# Nanobody side-chain replacements at a mixed polar and hydrophobic site on RimI

The site on the ribosomal protein S18 acetylase RimI from Paenibacillus mixes aromatic and aliphatic side chains with charges of both signs. A nanobody must cover the hydrophobic surface without burying charges that lack a partner.

Target sequence: MLRLRKPKRDDPLIYKLIVKELIPQSHLQWDQQQILDDLPDRLGEGVTYVETTRGRFMGFIHVFKHQENLVIDMLAVDSRYQGTGIGSKLLEKAEHYGLLKKCRQSVLLSDYGNEQAKRFYLRHGYHIARFLPSVICYEMTKKL

Starting nanobody: EVQLVESGGGLVQAGGSLRLSCVASGITHRFKYVAWYRQPPGNERDWVATIIGFFIAYADSVKGRFTVSRDNAKNTLYLQMNSLEPEDTATYYCWDLFDEIWGQGTLVTVSS

Predicted structure:
Amino acid sequence: MLRLRKPKRDDPLIYKLIVKELIPQSHLQWDQQQILDDLPDRLGEGVTYVETTRGRFMGFIHVFKHQENLVIDMLAVDSRYQGTGIGSKLLEKAEHYGLLKKCRQSVLLSDYGNEQAKRFYLRHGYHIARFLPSVICYEMTKKL
Amino acid sequence: EVQLVESGGGLVQAGGSLRLSCVASGITHRFKYVAWYRQPPGNERDWVATIIGFFIAYADSVKGRFTVSRDNAKNTLYLQMNSLEPEDTATYYCWDLFDEIWGQGTLVTVSS
Repeated sequence: MLRLRKPKRDDPLIYKLIVKELIPQSHLQWDQQQILDDLPDRLGEGVTYVETTRGRFMGFIHVFKHQENLVIDMLAVDSRYQGTGIGSKLLEKAEHYGLLKKCRQSVLLSDYGNEQAKRFYLRHGYHIARFLPSVICYEMTKKL
Repeated sequence: EVQLVESGGGLVQAGGSLRLSCVASGITHRFKYVAWYRQPPGNERDWVATIIGFFIAYADSVKGRFTVSRDNAKNTLYLQMNSLEPEDTATYYCWDLFDEIWGQGTLVTVSS
């Protein structure tokens, strides 16, 4: 079931997915306590959608509007449910939110070495807009 | 409209410390995607440090000496600079990735 985040119920599970699925895909520095401290405020700006079925927390997406951009801040799907269309469903829901908010494009940063994410976003109509050498990430965009 | 204002610069002796602040106003995303840059006199702007999401990256020249942090309640980004060297002399700027705007900068002068 695709739904809005419920902080008390979902935030511990979102944290676990960040550590399990997002952190290993990055070469950048990170701090577990900083993530725990920042997560409620970070997720409270914009919108977070979650996908759950029969008590199984399968994935989430967090996005926010910044001027005319929909920023895809985080998208993670539990590895047990990857390749089943959950990521696409979350992304499409968030892009619809962007359309309702009058965003003109969607934008994200993808780690250079994360080929799976790159292929996923290319498949959904994103293109590489630029490379950011300081953080070794692609900026990827899609016109909405 | 988002505005970025840097402060905390000044004159400091080599080996000393300074803490720079960057205050944002308007529709900012609380320093989720931000960077510090610096421009030495007569030179181009150099990258110093970046926050993207939960991740932080530093230029090799400042690793171990400089630390970024943020206070979302005050909508303020900080750059703690320790063990300053004369080569750190520059105007320091904060920059928001998605707003693509620069502040006016704050001058740091490190004397030998």

Residues are numbered sequentially along each chain, without an antibody numbering scheme. All structures are predicted, and each effect comes from comparing computed interface scores, not from measurement. Each candidate is compared with the parent, the best design up to that point.

## Y33D

Binder Tyr33, in CDR1, packs against target Phe64 and Leu109 and hydrogen-bonds to Asp73. Replacing it with aspartate is expected to hurt. Asp33 holds no steady contact, probably because it is short and acidic where the target offers hydrophobic surface and another acid.

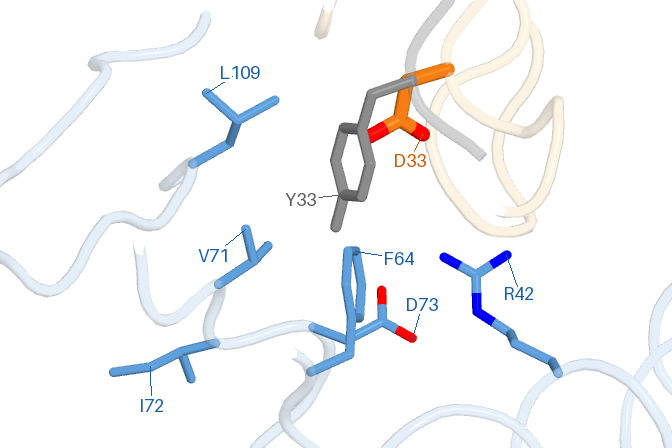
Y33D near target Phe64, Asp73 and Leu109, with the old side chain gray, the new one orange and target residues blue. Only one of the repeated predictions is pictured each time, with dashes for its possible hydrogen bonds; only those that persist from model to model count as bonds in the text.

## F31N

Binder Phe31, in CDR1, has no stable target contact. The asparagine candidate scores level with the parent and is not kept. Asn31 also stays clear of the target.

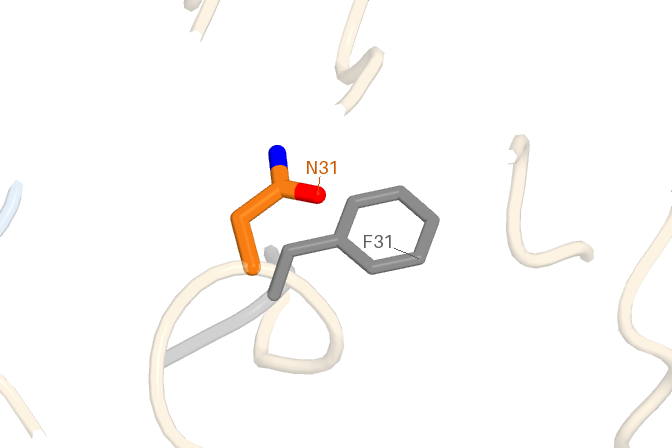
F31N, with no target residue close enough to draw.

## G53T and A57G

In CDR2, binder Gly53 makes a backbone hydrogen bond to target Arg42, and Ala57 grazes Leu28 and Val135. Together the replacements are predicted to boost binding, and both are carried forward. Thr53 packs against target Arg42 and Met74 and hydrogen-bonds to Asp73, while Gly57 only brushes Leu28. Threonine may fill a partly polar gap, but neither replacement is tested alone.

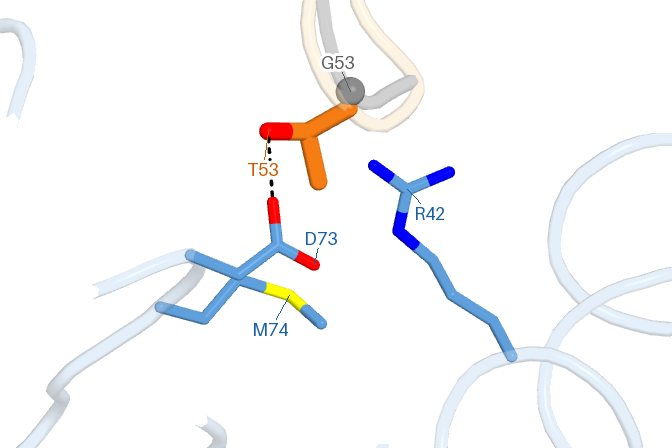
G53T beside target Arg42, Asp73 and Met74.

## F31N

Binder Phe31 lacks a steady contact in the new parent too. Asparagine leaves predicted binding essentially unchanged and is not adopted. Asn31 now touches target Phe64, apparently to little effect.

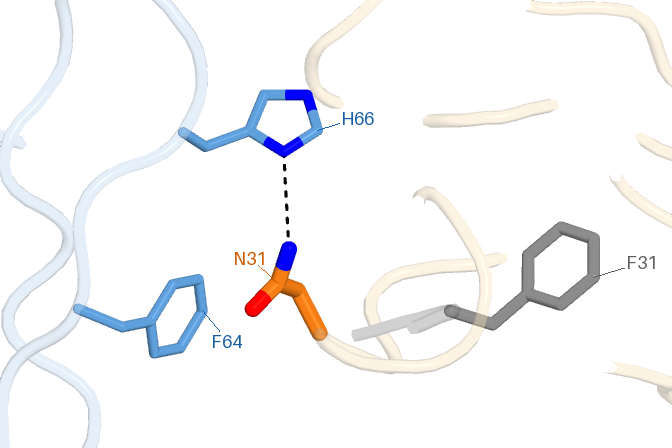
F31N near target Phe64 and His66, with the old binder overlaid on the new pose.

## F55A

Binder Phe55, in CDR2, lies against target Ile23, Ser26, Leu28 and Trp30. The alanine candidate scores above the parent and takes its place. Ala55 retains only Leu28 and Trp30, but neighbouring binder Phe54 gains contact with Trp30. The smaller side chain may let the loop settle more comfortably.

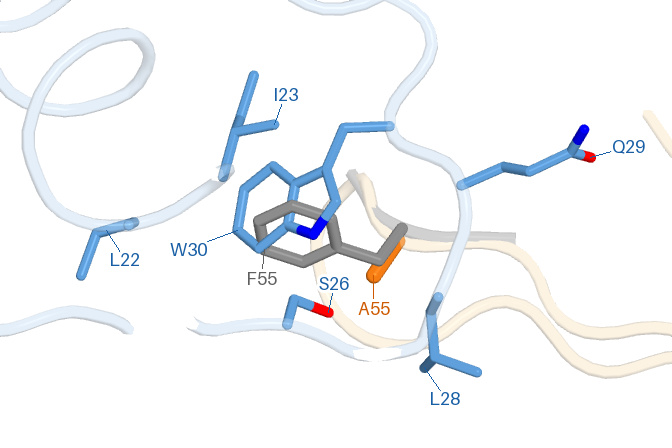
F55A beside target Ile23, Ser26, Leu28 and Trp30.

## F54Q and D99F

Binder Phe54 sits among target Trp30, Gln34, Ile35, Asp38, Leu39, Arg42 and Met74, while Asp99, in CDR3, hydrogen-bonds to His66. This pair is predicted to diminish binding sharply. Gln54 touches only target Leu22, Trp30 and Met74, Phe99 rests on His66, and binder Thr53 loses contacts. Removing the ring from a largely hydrophobic pocket is a plausible cause, although Phe99 may contribute.

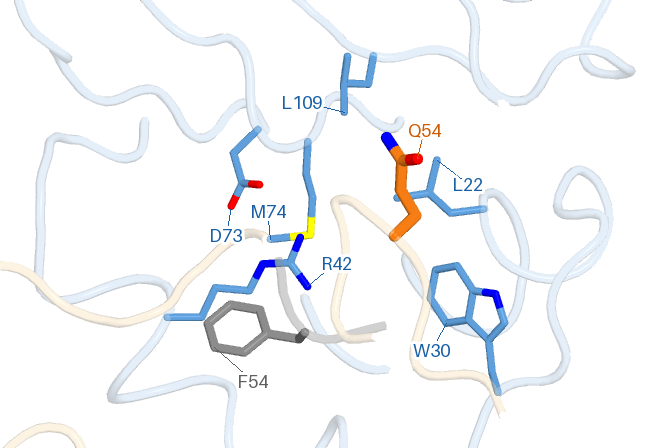
F54Q near target Leu22, Trp30, Arg42 and Met74, with the old binder overlaid on the new pose.

## I52M and F54L

Binder Ile52, in CDR2, contacts target Leu109 and Val135, and Phe54 fills the pocket between Trp30 and Arg42. The candidate scores below the parent. Met52 additionally reaches target Leu28 and Cys137, whereas Leu54 gives up Gln34, Asp38 and Leu39. Incomplete filling of the pocket may be responsible, but the two effects are not separated.

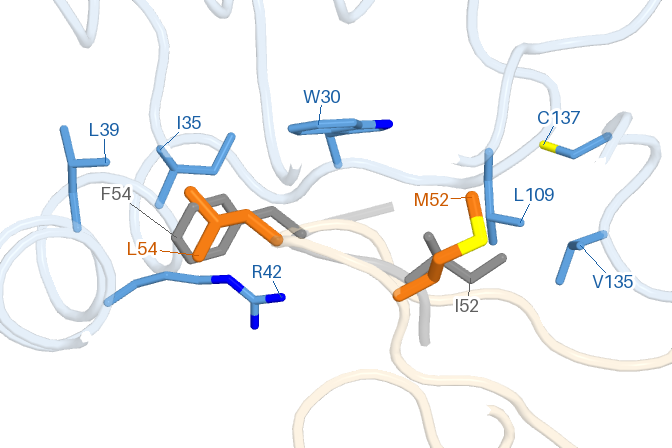
F54L and I52M among target Trp30, Ile35, Leu39, Arg42, Leu109, Val135 and Cys137.

## H29N

Binder His29, in CDR1, touches target Phe64 and His66 in the starting design but has no steady contact in this parent. Asparagine is expected to make little difference and is not retained. Asn29 likewise finds no lasting partner.

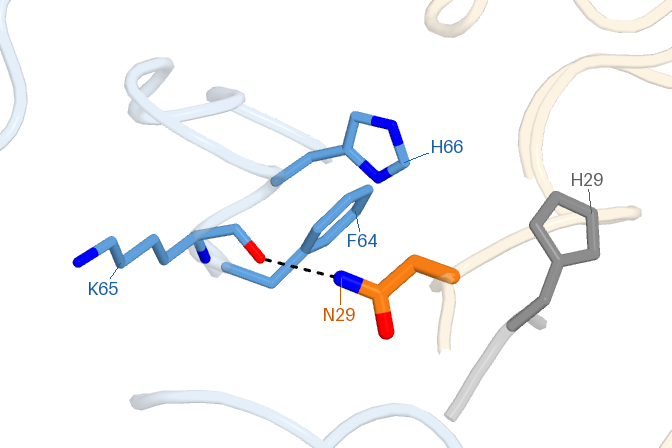
H29N near target Phe64, Lys65 and His66, with the old binder overlaid on the new pose.

## Y33D

Here binder Tyr33 hydrogen-bonds to target Asp73 and packs against Leu109. Aspartate is predicted to diminish binding. Asp33 forms a salt bridge with target Arg42 but sits close to Asp73, so repulsion and lost packing probably outweigh the new ion pair.

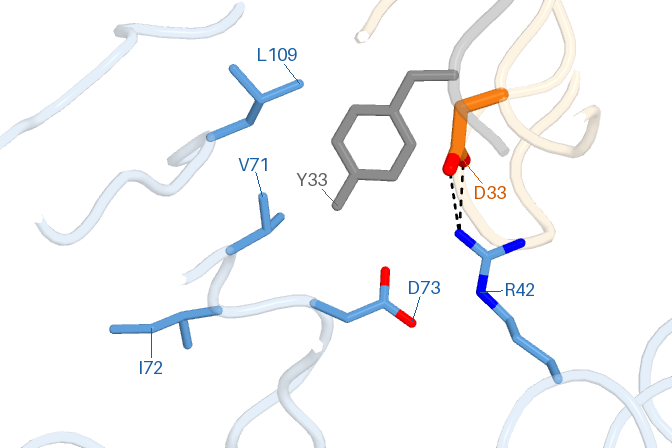
Y33D near target Arg42, Asp73 and Leu109.

## I56T

Binder Ile56, in CDR2, pairs with target Gln29 through a backbone-to-backbone hydrogen bond. Threonine scores about the same, so the parent stays. The bond persists, as it does not involve the side chain.

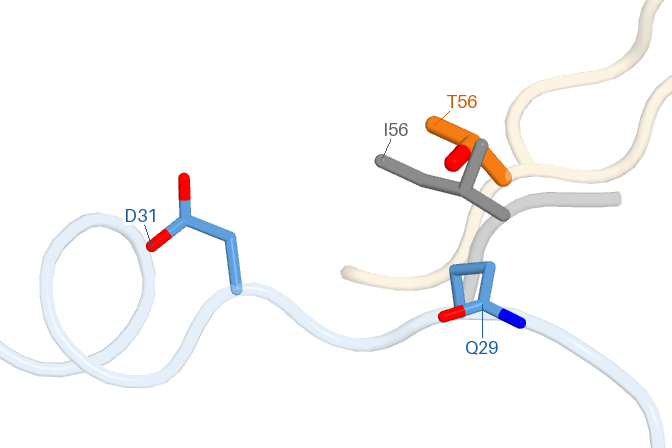
I56T beside target Gln29 and Asp31.

## F54S and E100Y

Binder Phe54 occupies the pocket lined by target Trp30, Ile35, Leu39 and Met74, and Glu100, in CDR3, barely reaches Arg130. The two replacements are expected to hurt severely. Ser54 keeps only target Ile35, while Tyr100 hydrogen-bonds to Arg130 and Glu139. The emptied pocket probably dominates, though neither replacement is isolated.

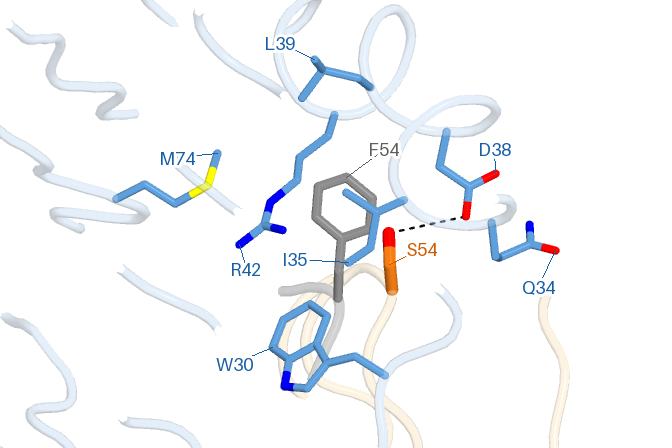
F54S among target Trp30, Ile35, Leu39, Arg42 and Met74.

## D99T

Binder Asp99 hydrogen-bonds to target His66. Threonine is expected to help, and this candidate becomes the parent. Thr99 packs against target Gln67, as does binder Val2. Binder Tyr33 gains target Phe64 and Val71, although Thr53 loses several earlier contacts. A small, neutral residue may be cheaper to bury here and allow a closer fit against the target's strands.

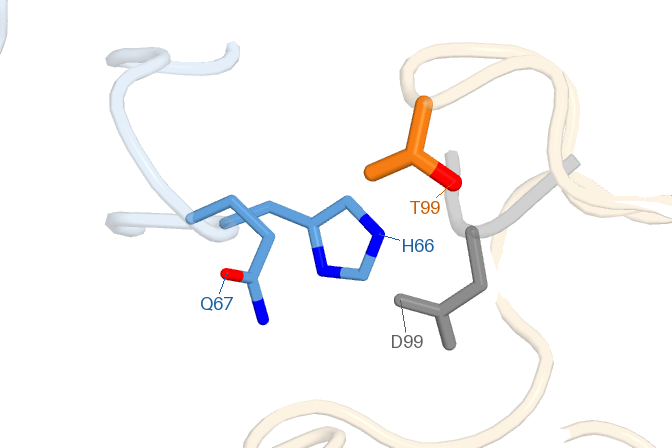
D99T beside target His66 and Gln67.

## K32I

Binder Lys32, in CDR1, packs against target Arg42 and Phe64 and forms a salt bridge with Glu45. With isoleucine, the candidate falls below the parent in score. Ile32 makes no steady contact, presumably lacking both the reach and the charge of lysine.

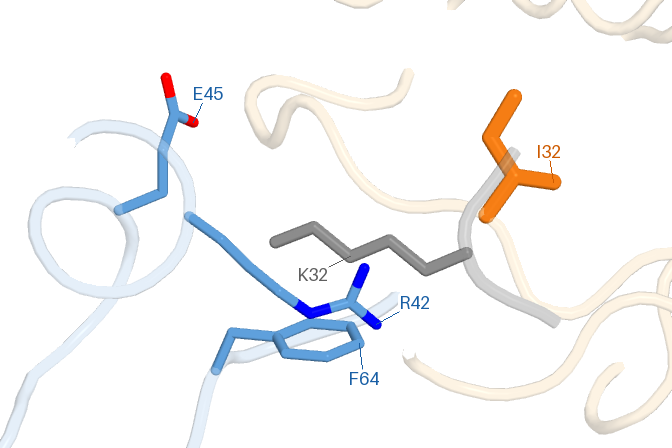
K32I near target Arg42, Glu45 and Phe64.

## E100K

In this parent, binder Glu100 lies against target Arg130 and forms a salt bridge with it. Reversing the charge has no clear predicted effect and is not carried forward. Lys100 remains beside the like charge of Arg130 but pairs with target Glu139, so one salt bridge may substitute for the other.

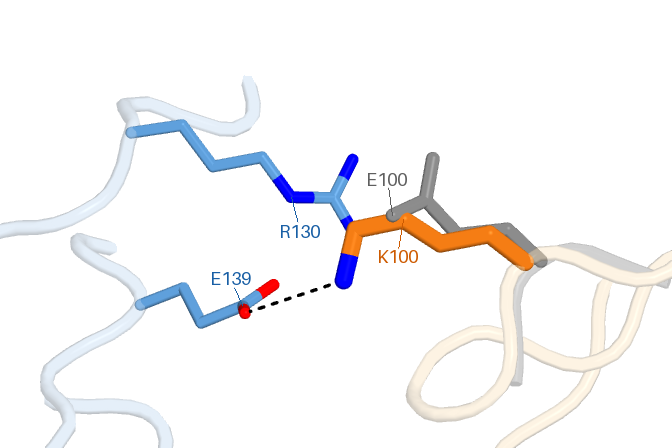
E100K beside target Arg130 and Glu139.

## I56T

Binder Ile56 still bonds to the backbone of target Gln29. The threonine candidate scores on a par with the parent and is set aside. Thr56 preserves the same bond.

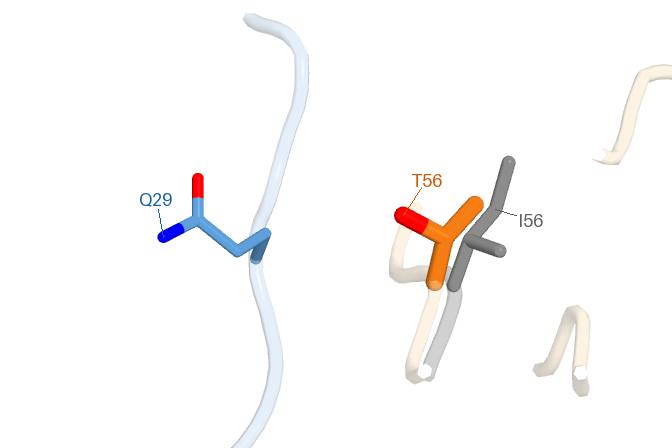
I56T beside target Gln29.

## F54L and I56T

Binder Phe54 contacts target Trp30, Ile35, Leu39, Arg42 and Met74, and Ile56 pairs with Gln29. The combination is predicted to diminish binding. Leu54 loses target Leu39, while Thr56 keeps its backbone bond. Because I56T alone is neutral on this parent, the smaller leucine is the likely cause.

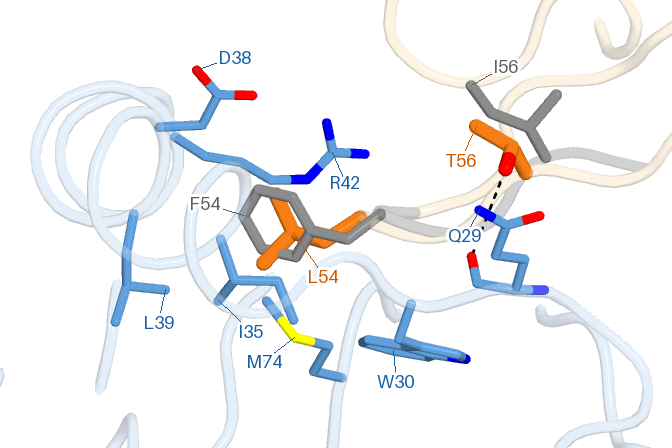
F54L and I56T near target Gln29, Trp30, Ile35, Leu39, Arg42 and Met74.

## Y33D

Binder Tyr33 now packs against target Phe64, Val71 and Leu109 and hydrogen-bonds to both the side chain and backbone of Asp73. The aspartate candidate scores far below the parent. No reliable pose emerges, which suggests that this binding arrangement depends heavily on the tyrosine.

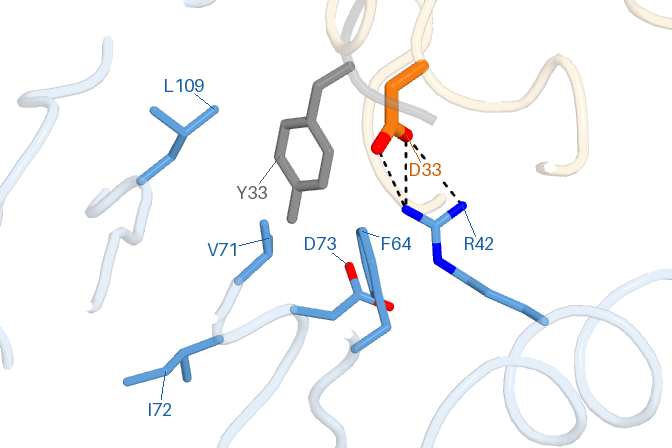
Y33D near target Phe64, Val71, Asp73 and Leu109.

## H29N and F54L

Binder His29 now touches target Phe64, and Phe54 holds its pocket, including Leu39. The pair is expected to hurt. Asn29 contacts target His66 instead, and Leu54 again misses Leu39. H29N alone is neutral on an earlier parent, which points toward the leucine without proving it.

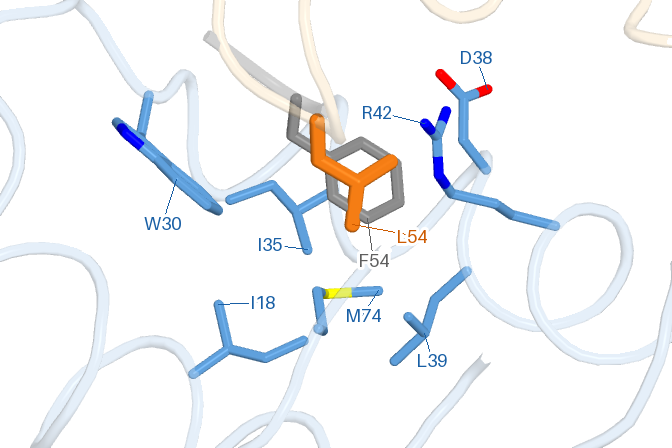
F54L among target Trp30, Ile35, Leu39, Arg42 and Met74.

## The resulting design

The best design carries G53T, F55A, A57G and D99T. It scores far above the starting nanobody, and its predicted interface is moderately confident.

Final sequence: EVQLVESGGGLVQAGGSLRLSCVASGITHRFKYVAWYRQPPGNERDWVATIITFAIGYADSVKGRFTVSRDNAKNTLYLQMNSLEPEDTATYYCWDLFTEIWGQGTLVTVSS

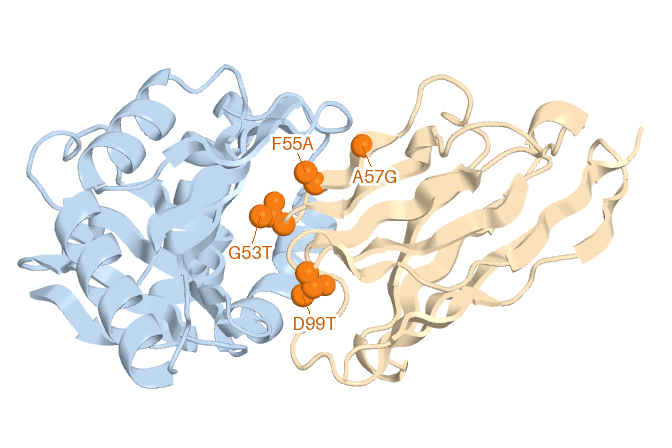
The whole final complex, with the target pale blue, the binder pale orange and side chains that differ from the start as orange spheres.

## What the predictions favor on this target

The predictions favor three main anchors on the binder. Tyr33 supplies a ring for target Phe64, Val71 and Leu109 and a hydroxyl for Asp73. Phe54 fills the pocket around target Trp30, Ile35, Leu39 and Met74, and Lys32 provides a long, positive side chain for Glu45. Binder Ile52, Leu97 and Phe98 add hydrophobic packing around target Leu109, though none is tested alone.

Around these anchors, the models prefer alanine to phenylalanine at binder position 55, neutral threonine to aspartate at 99, and Thr53 together with Gly57. Positions 29, 31, 56 and 100 tolerate the single replacements tried.

The changes to avoid are an acid at binder position 33, a shorter hydrophobic residue in place of Lys32, and smaller or polar residues at 54, which lower predicted binding in every combination tried.